Client: The target is acyl carrier protein from Pseudomonadota.

Target sequence: MSTFMKSLVNRLSFAEKKQEPVEITEASIKLWLVQRMAKQLKIDPADVETDRSFDSYGLDSIVAVQVAGDLEKFLEQRLSPALLFEHRSIDELTRYLASELVTSEA

Starting minibinder: SPAEKRKRMIKLAYAARGVDRMVDAGVDDDEKMEEILEEMKEIIAESDDEDARRLYNYAKRRKNQ

Predicted complex (target, then binder):
């Protein structure tokens, strides 16, 4: 986020915003999950509570499996399809994924 | 119970994704996919969970197209 934001500020151009490759970090995983949840729930990303359980948001099972599949595409890694059942909140899932993906790259 | 539902949904999610992945990879193994669907049917027969039935129907549609 911050590196991407700096790049946009420094350009001084009115060209269309282009998606830069996103570095996979704990922060970028959390941001992705917040945005994906906000889209699903049709709420402002700022209103997504990252410590609130997925169960309390009322997500159905097909959505949960689809989010896990979307995560798999974003991270380019094979992931458990049951991630949203195995981890209670965005915070828990983010911690788990960062531990799995960021540490193994080091 | 909520714990039993969670365990059931985890099993069903793994099964549904197994079908998804075979279809996505172009694996033409109808016998293996039918075995997975039969396992899912046994799991959903244990309760009247509409969410579980929807996930089974999703996997079934994936196998058939």
């Amino acid at each position: 986020m911050s590196t991407f934001m700096k790049s946009l500020v420094n350009r001084l151009s009115f060209a269309e915003k282009k998606q830069e490759p996103v570095e996979i970090t704990e922060a970028s995983i959390k941001l992705w999950l917040v945005q994906r949840m906000a889209k699903q729930l049709k709420i402002d990303p700022a209103d997504v509570e990252t410590d609130r359980s997925f169960d309390s948001y009322g997500l159905d099972s097909i959505v949960a499996v689809q989010v896990a599949g979307d995560l798999e595409k974003f991270l380019e890694q094979r992931l458990s399809p049951a991630l949203l059942f195995e981890h209670r909140s965005i915070d828990e899932l983010t911690r788990y994924l960062a531990s799995e993906l960021v540490t193994s790259e080091a | 119970s909520p714990a039993e539902k969670r365990k059931r949904m985890i099993k069903l999610a793994y099964a549904a994704r197994g079908v998804d992945r075979m279809v996505d990879a172009g694996v033409d193994d109808d016998e293996k996919m039918e075995e997975i669907l039969e396992e899912m049917k046994e799991i959903i027969a244990e309760s009247d969970d509409e969410d579980a039935r929807r996930l089974y129907n999703y996997a079934k549609r994936r196998k058939n197209q």

Consultant: All structures and outcomes here are computed predictions, untested by experiment.

Client: Does I10Y+Y14L impair binding to the target?

Consultant: Yes, predicted binding is impaired. In the binder's first helix, Ile10 rests against target Ala82, Phe85 and Glu86, while Tyr14 hydrogen-bonds to Ser80 and Glu86 and touches Pro81 and Ala82. Afterwards, Tyr10 keeps only Ala82 and Leu14 only Pro81. New contacts elsewhere do not compensate. Leucine's missing hydroxyl may matter, but the two mutations cannot be judged separately.

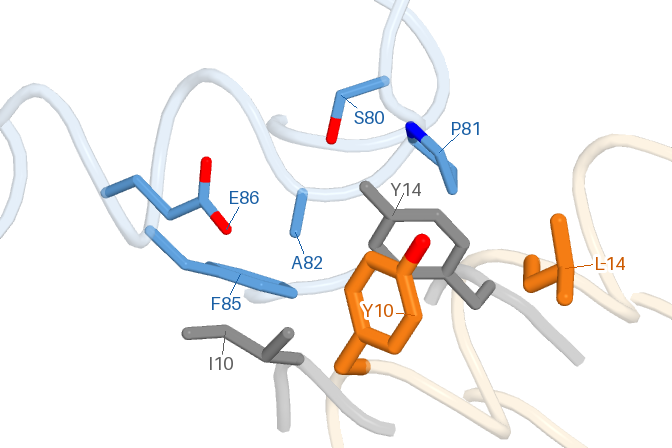
I10Y+Y14L, with old side chains in gray, new ones in orange, and target Ser80, Pro81, Ala82, Phe85 and Glu86 in blue. In every panel, a dashed line is a polar contact in that particular model; the text follows the consensus of the predictions, so the two can differ.

Client: Does the R17Y variant outperform the starting design?

Consultant: No, it is predicted to underperform. Binder Arg17, in the first helix, forms a salt bridge with target Glu72 and leans on Pro81. With tyrosine, the binder cannot be placed reliably, perhaps because a rigid ring fits poorly there.

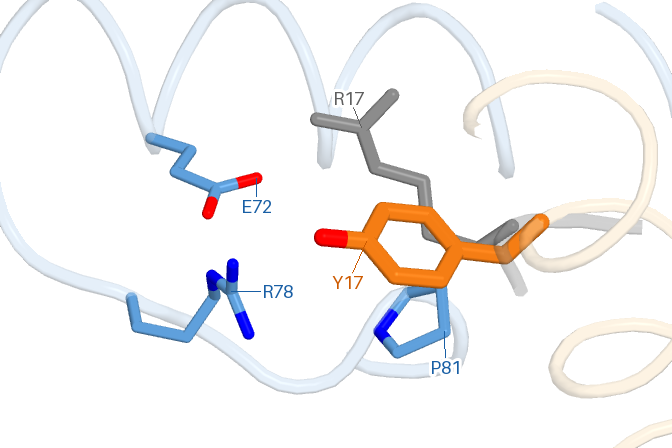
R17Y beside target Glu72, Arg78 and Pro81.

Client: My colleague thinks L55S binds more poorly than the starting design. Is that true?

Consultant: Yes, predicted binding is far poorer. Leu55, in the binder's third helix, nestles against target Ser61, Ile62 and Val65, and the serine variant has no dependable binding arrangement. A small polar side chain probably cannot cover this largely hydrophobic patch.

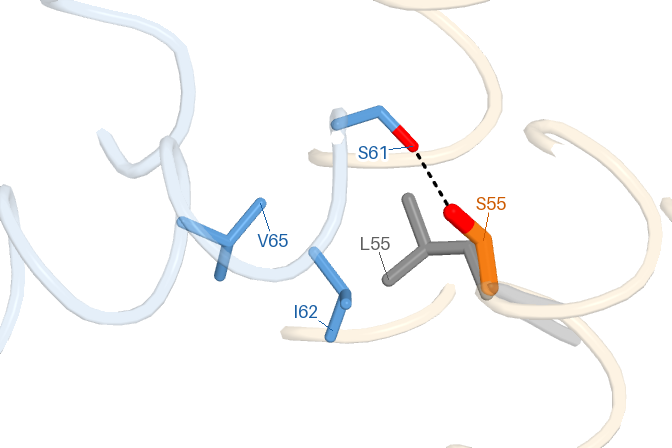
L55S beside target Ser61, Ile62 and Val65.

Client: Is the R21D variant going to bind worse?

Consultant: No, about equally in the predictions. Arg21, in the binder's first helix, pairs with target Glu72 but also lies near positively charged Arg78. Aspartate makes no lasting contact, while binder Ala13 gains target Pro81. Losing an attraction and a repulsion together may even out. The start remains the best design so far.

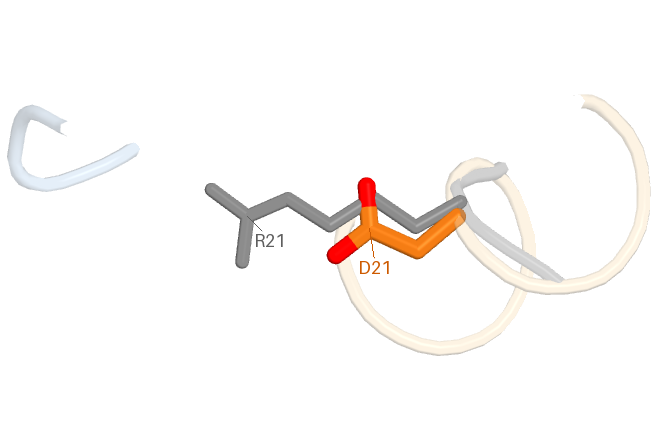
R21D, with the old binder laid onto the new pose and no target residue close enough to draw.

Client: How does M9F alter recognition of the target?

Consultant: Predicted recognition worsens. Met9, in the binder's first helix, touches target Phe85, and phenylalanine reaches Ser61 and Val65 as well. However, binder Ala13 trades target Ala82 and Phe85 for Val65 and Pro81, and binder Asp51 loses a backbone hydrogen bond to target Ser61. The ring seems to gain contacts at the expense of the surrounding fit.

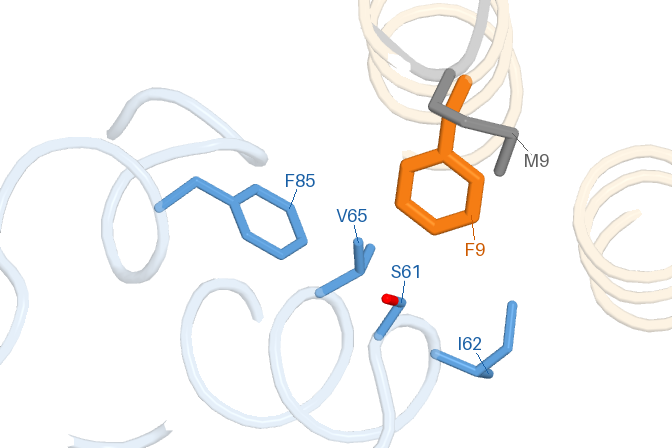
M9F beside target Ser61, Ile62, Val65 and Phe85, with the old binder laid onto the new pose.

Client: Does R17S leave binding unchanged?

Consultant: No, predicted binding goes up. Serine gives up the salt bridge to target Glu72 but still touches Pro81, and binder Arg6 gains a hydrogen bond to the backbone of target Glu86. A smaller side chain may let the helix settle more comfortably. This becomes the best design so far and the basis for the next round.

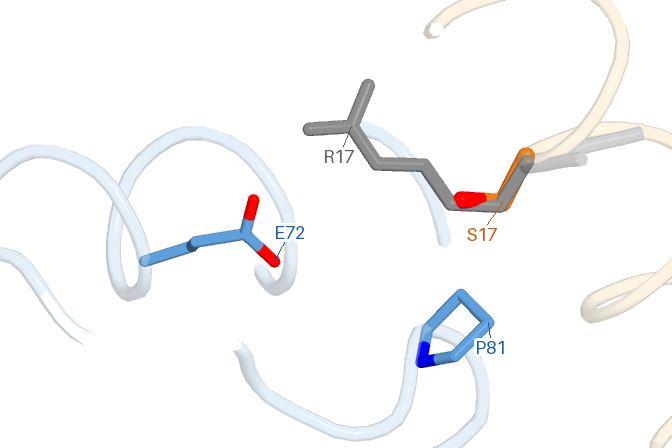
R17S beside target Glu72 and Pro81.

Client: Does adding Y58E impair binding?

Consultant: Yes, severely, according to the prediction. Tyr58, in the binder's third helix, lies against target Ile62. With glutamate, no reliable complex emerges. This particular design may depend on the packing that tyrosine provides.

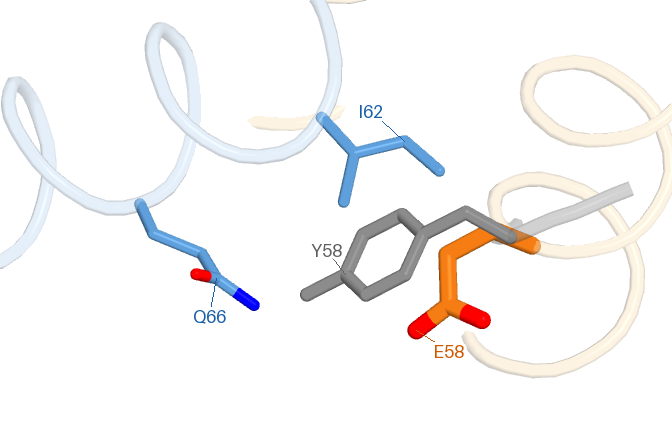
Y58E beside target Ile62 and Gln66.

Client: With Ser17 in place, does R21D outperform the best design so far?

Consultant: No, it is predicted to underperform by a wide margin. Here binder Arg21, besides pairing with target Glu72, lies along Arg78 and hydrogen-bonds to the backbone of Leu79. Aspartate leaves the binder's placement uncertain. Arginine now appears to do more work, which could explain why a previously neutral mutation becomes costly.

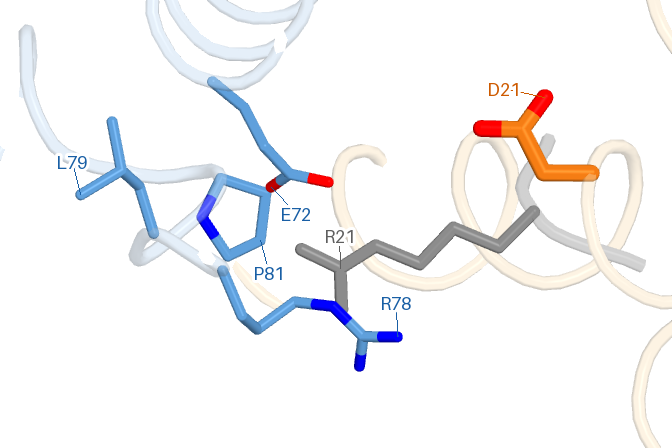
R21D beside target Glu72, Arg78, Leu79 and Pro81, with the variant laid onto the earlier design's pose.

Client: My colleague expects Y58H to bind more poorly than the best design so far. What is your opinion?

Consultant: The prediction agrees, and the drop is large. Binder Tyr58's contact with target Ile62 gives way to a complex with no settled geometry. Histidine's smaller, polar ring is apparently no substitute in this design.

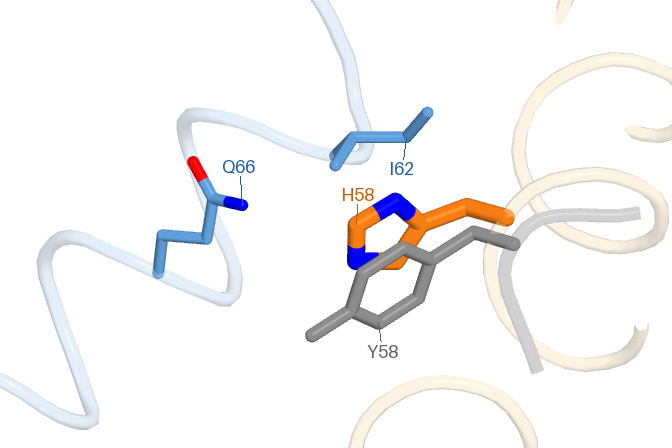
Y58H beside target Ile62 and Gln66, with the variant laid onto the earlier design's pose.

Client: Is Y58F going to bind worse?

Consultant: Yes, far worse as modelled. Phenylalanine keeps a ring that could meet target Ile62, yet the binder finds no convincing position. That suggests tyrosine's hydroxyl matters here, although the contacts in this design do not explain why.

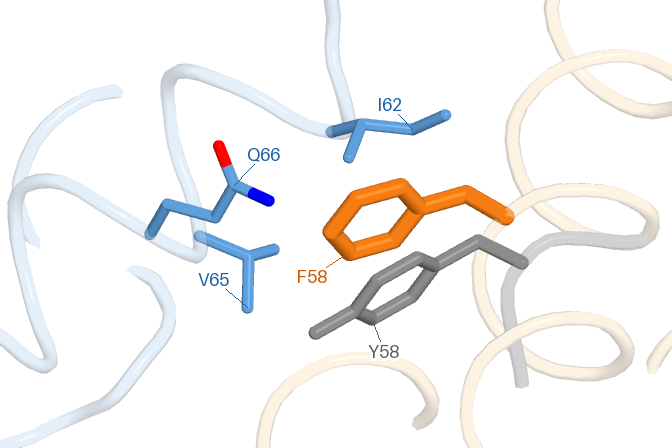
Y58F beside target Ile62, Val65 and Gln66, with the variant laid onto the earlier design's pose.

Client: How does S17W alter recognition?

Consultant: Predicted recognition worsens sharply. Binder Ser17 fits against target Pro81, whereas tryptophan yields no well-defined complex. Together with the tyrosine result, this suggests limited room for a bulky ring.

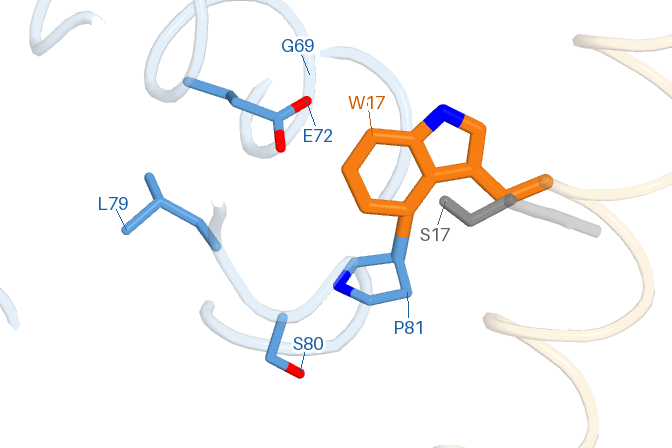
S17W beside target Gly69, Glu72, Leu79, Ser80 and Pro81.

Client: Does I10M leave binding unchanged?

Consultant: No, computed binding goes down. Methionine touches target Ala82 and Glu86, as isoleucine does, but its neighbours suffer. Binder Arg6 loses its hydrogen bond to target Glu86, while binder Ala13 and Tyr14 lose packing against target Ala82 and Ser80, respectively. Isoleucine's compact, branched shape may seat the helix better.

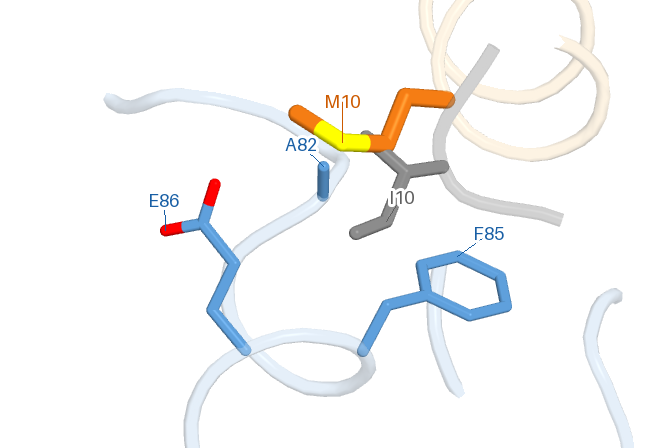
I10M beside target Ala82, Phe85 and Glu86.

Client: Does R54Y impair binding?

Consultant: Yes, predicted binding is greatly impaired. Either side chain at this third-helix position touches target Ile62, but with tyrosine the binder shifts. Its Ile10 swaps target Ala82 for Phe85, and its Arg6 and Tyr14 lose their hydrogen bonds to target Glu86 and Ser80. That disturbance probably outweighs a new salt bridge between binder Asp24 and target Arg78.

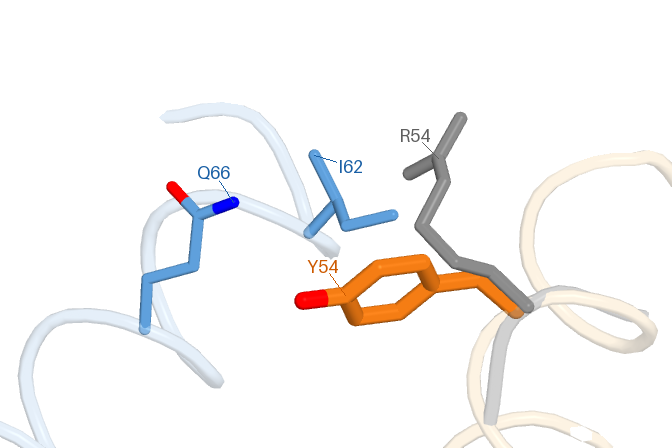
R54Y beside target Ile62 and Gln66, with the old binder laid onto the new pose.

Client: Does D20F outperform the best design so far, which still carries only R17S?

Consultant: Yes, it is predicted to outperform it. Asp20, in the binder's first helix, only grazes target Val65, whereas phenylalanine packs against it. Binder Asp51 also gains contact with target Asp60. A hydrophobic ring likely suits valine better than a carboxylate does. D20F is carried forward.

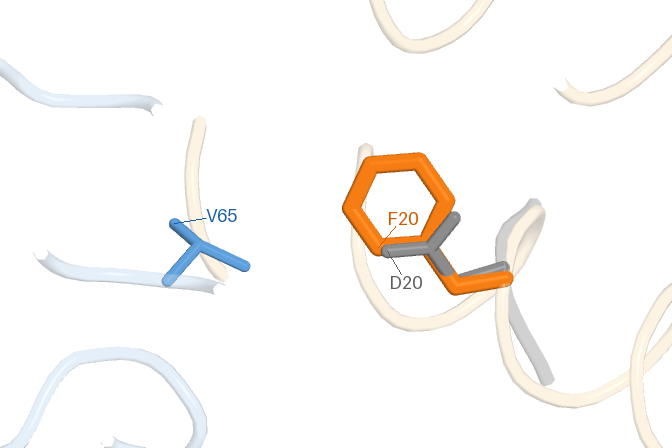
D20F beside target Val65.

Client: Is it true, as my colleague thinks, that S17I+Y58L binds more poorly than that design?

Consultant: Yes, it is expected to bind far more poorly. Beforehand, binder Ser17 touches target Pro81, and binder Tyr58 both contacts target Ile62 and hydrogen-bonds to Gln66. The variant has no trustworthy placement. Isoleucine may crowd its site, and leucine cannot make that hydrogen bond, but this round does not separate their effects.

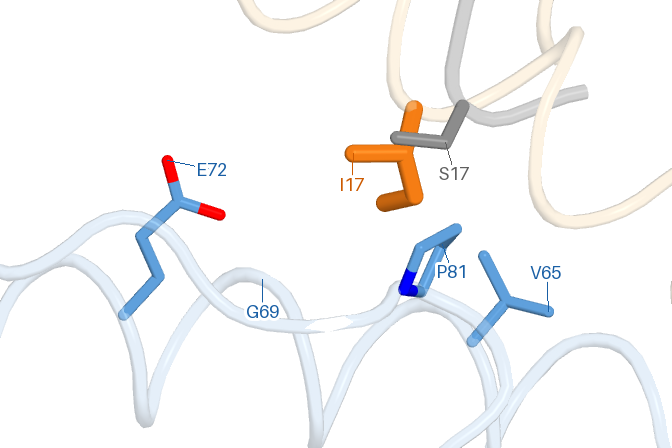
S17I beside target Val65, Gly69, Glu72 and Pro81.

Client: Is K5R+Y58E going to bind worse?

Consultant: No, it is predicted to bind better, and both mutations are kept. In the binder's first helix, Lys5 has no persistent contact, while Arg5 just brushes target Asp55. Binder Glu58 still meets target Ile62, presumably through its methylene groups, but loses the hydrogen bond to Gln66. These contacts do not readily explain the gain. Y58E is very damaging in the earlier design lacking Phe20 and Arg5, so context seems to matter, and neither new mutation can take sole credit.

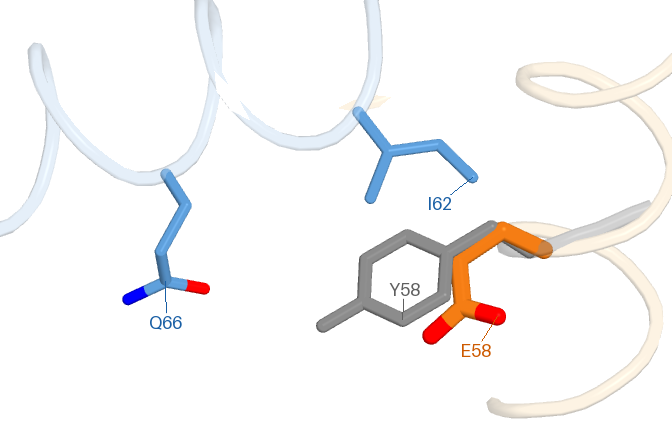
Y58E beside target Ile62 and Gln66.

Client: Which design is best overall?

Consultant: The one carrying K5R+R17S+D20F+Y58E. It is predicted to bind far better than the start, with a confidently modelled interface.

Its sequence: SPAERRKRMIKLAYAASGVFRMVDAGVDDDEKMEEILEEMKEIIAESDDEDARRLYNEAKRRKNQ

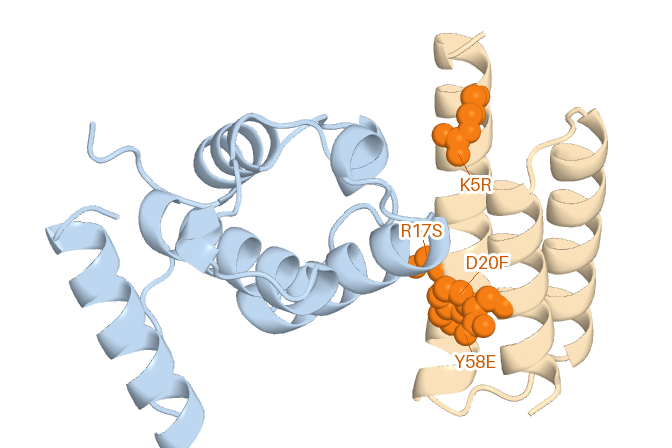
The whole final complex, with the target in pale blue, the binder in pale orange and the side chains that differ from the start as orange spheres.

Client: What does this target want from a binder?

Consultant: The predictions favor a first helix fitted closely to the target's stretch from Leu79 to Glu86. Binder Met9, Ile10 and Ala13 supply nonpolar packing around target Ala82 and Phe85, and binder Tyr14 offers a ring to Pro81 and a hydrogen bond to Ser80. They also favor a small residue at binder position 17, a hydrophobic ring at 20 against target Val65, and arginines at 6 and 21 that reach the target's backbone, with Arg21 also pairing with Glu72.

On the third helix, they favor Asp51 hydrogen-bonding to target Ser61 and hydrophobic Leu55 covering target Ile62 and Val65. Binder position 58 depends on its setting: tyrosine beats every replacement tried alone, while glutamate succeeds in the design that also has Arg5 and Phe20.

They argue against large rings at binder position 17, serine at 55, aspartate at 21 once Ser17 is present, and mutations such as M9F, I10M and R54Y, which keep local contacts while disturbing those elsewhere.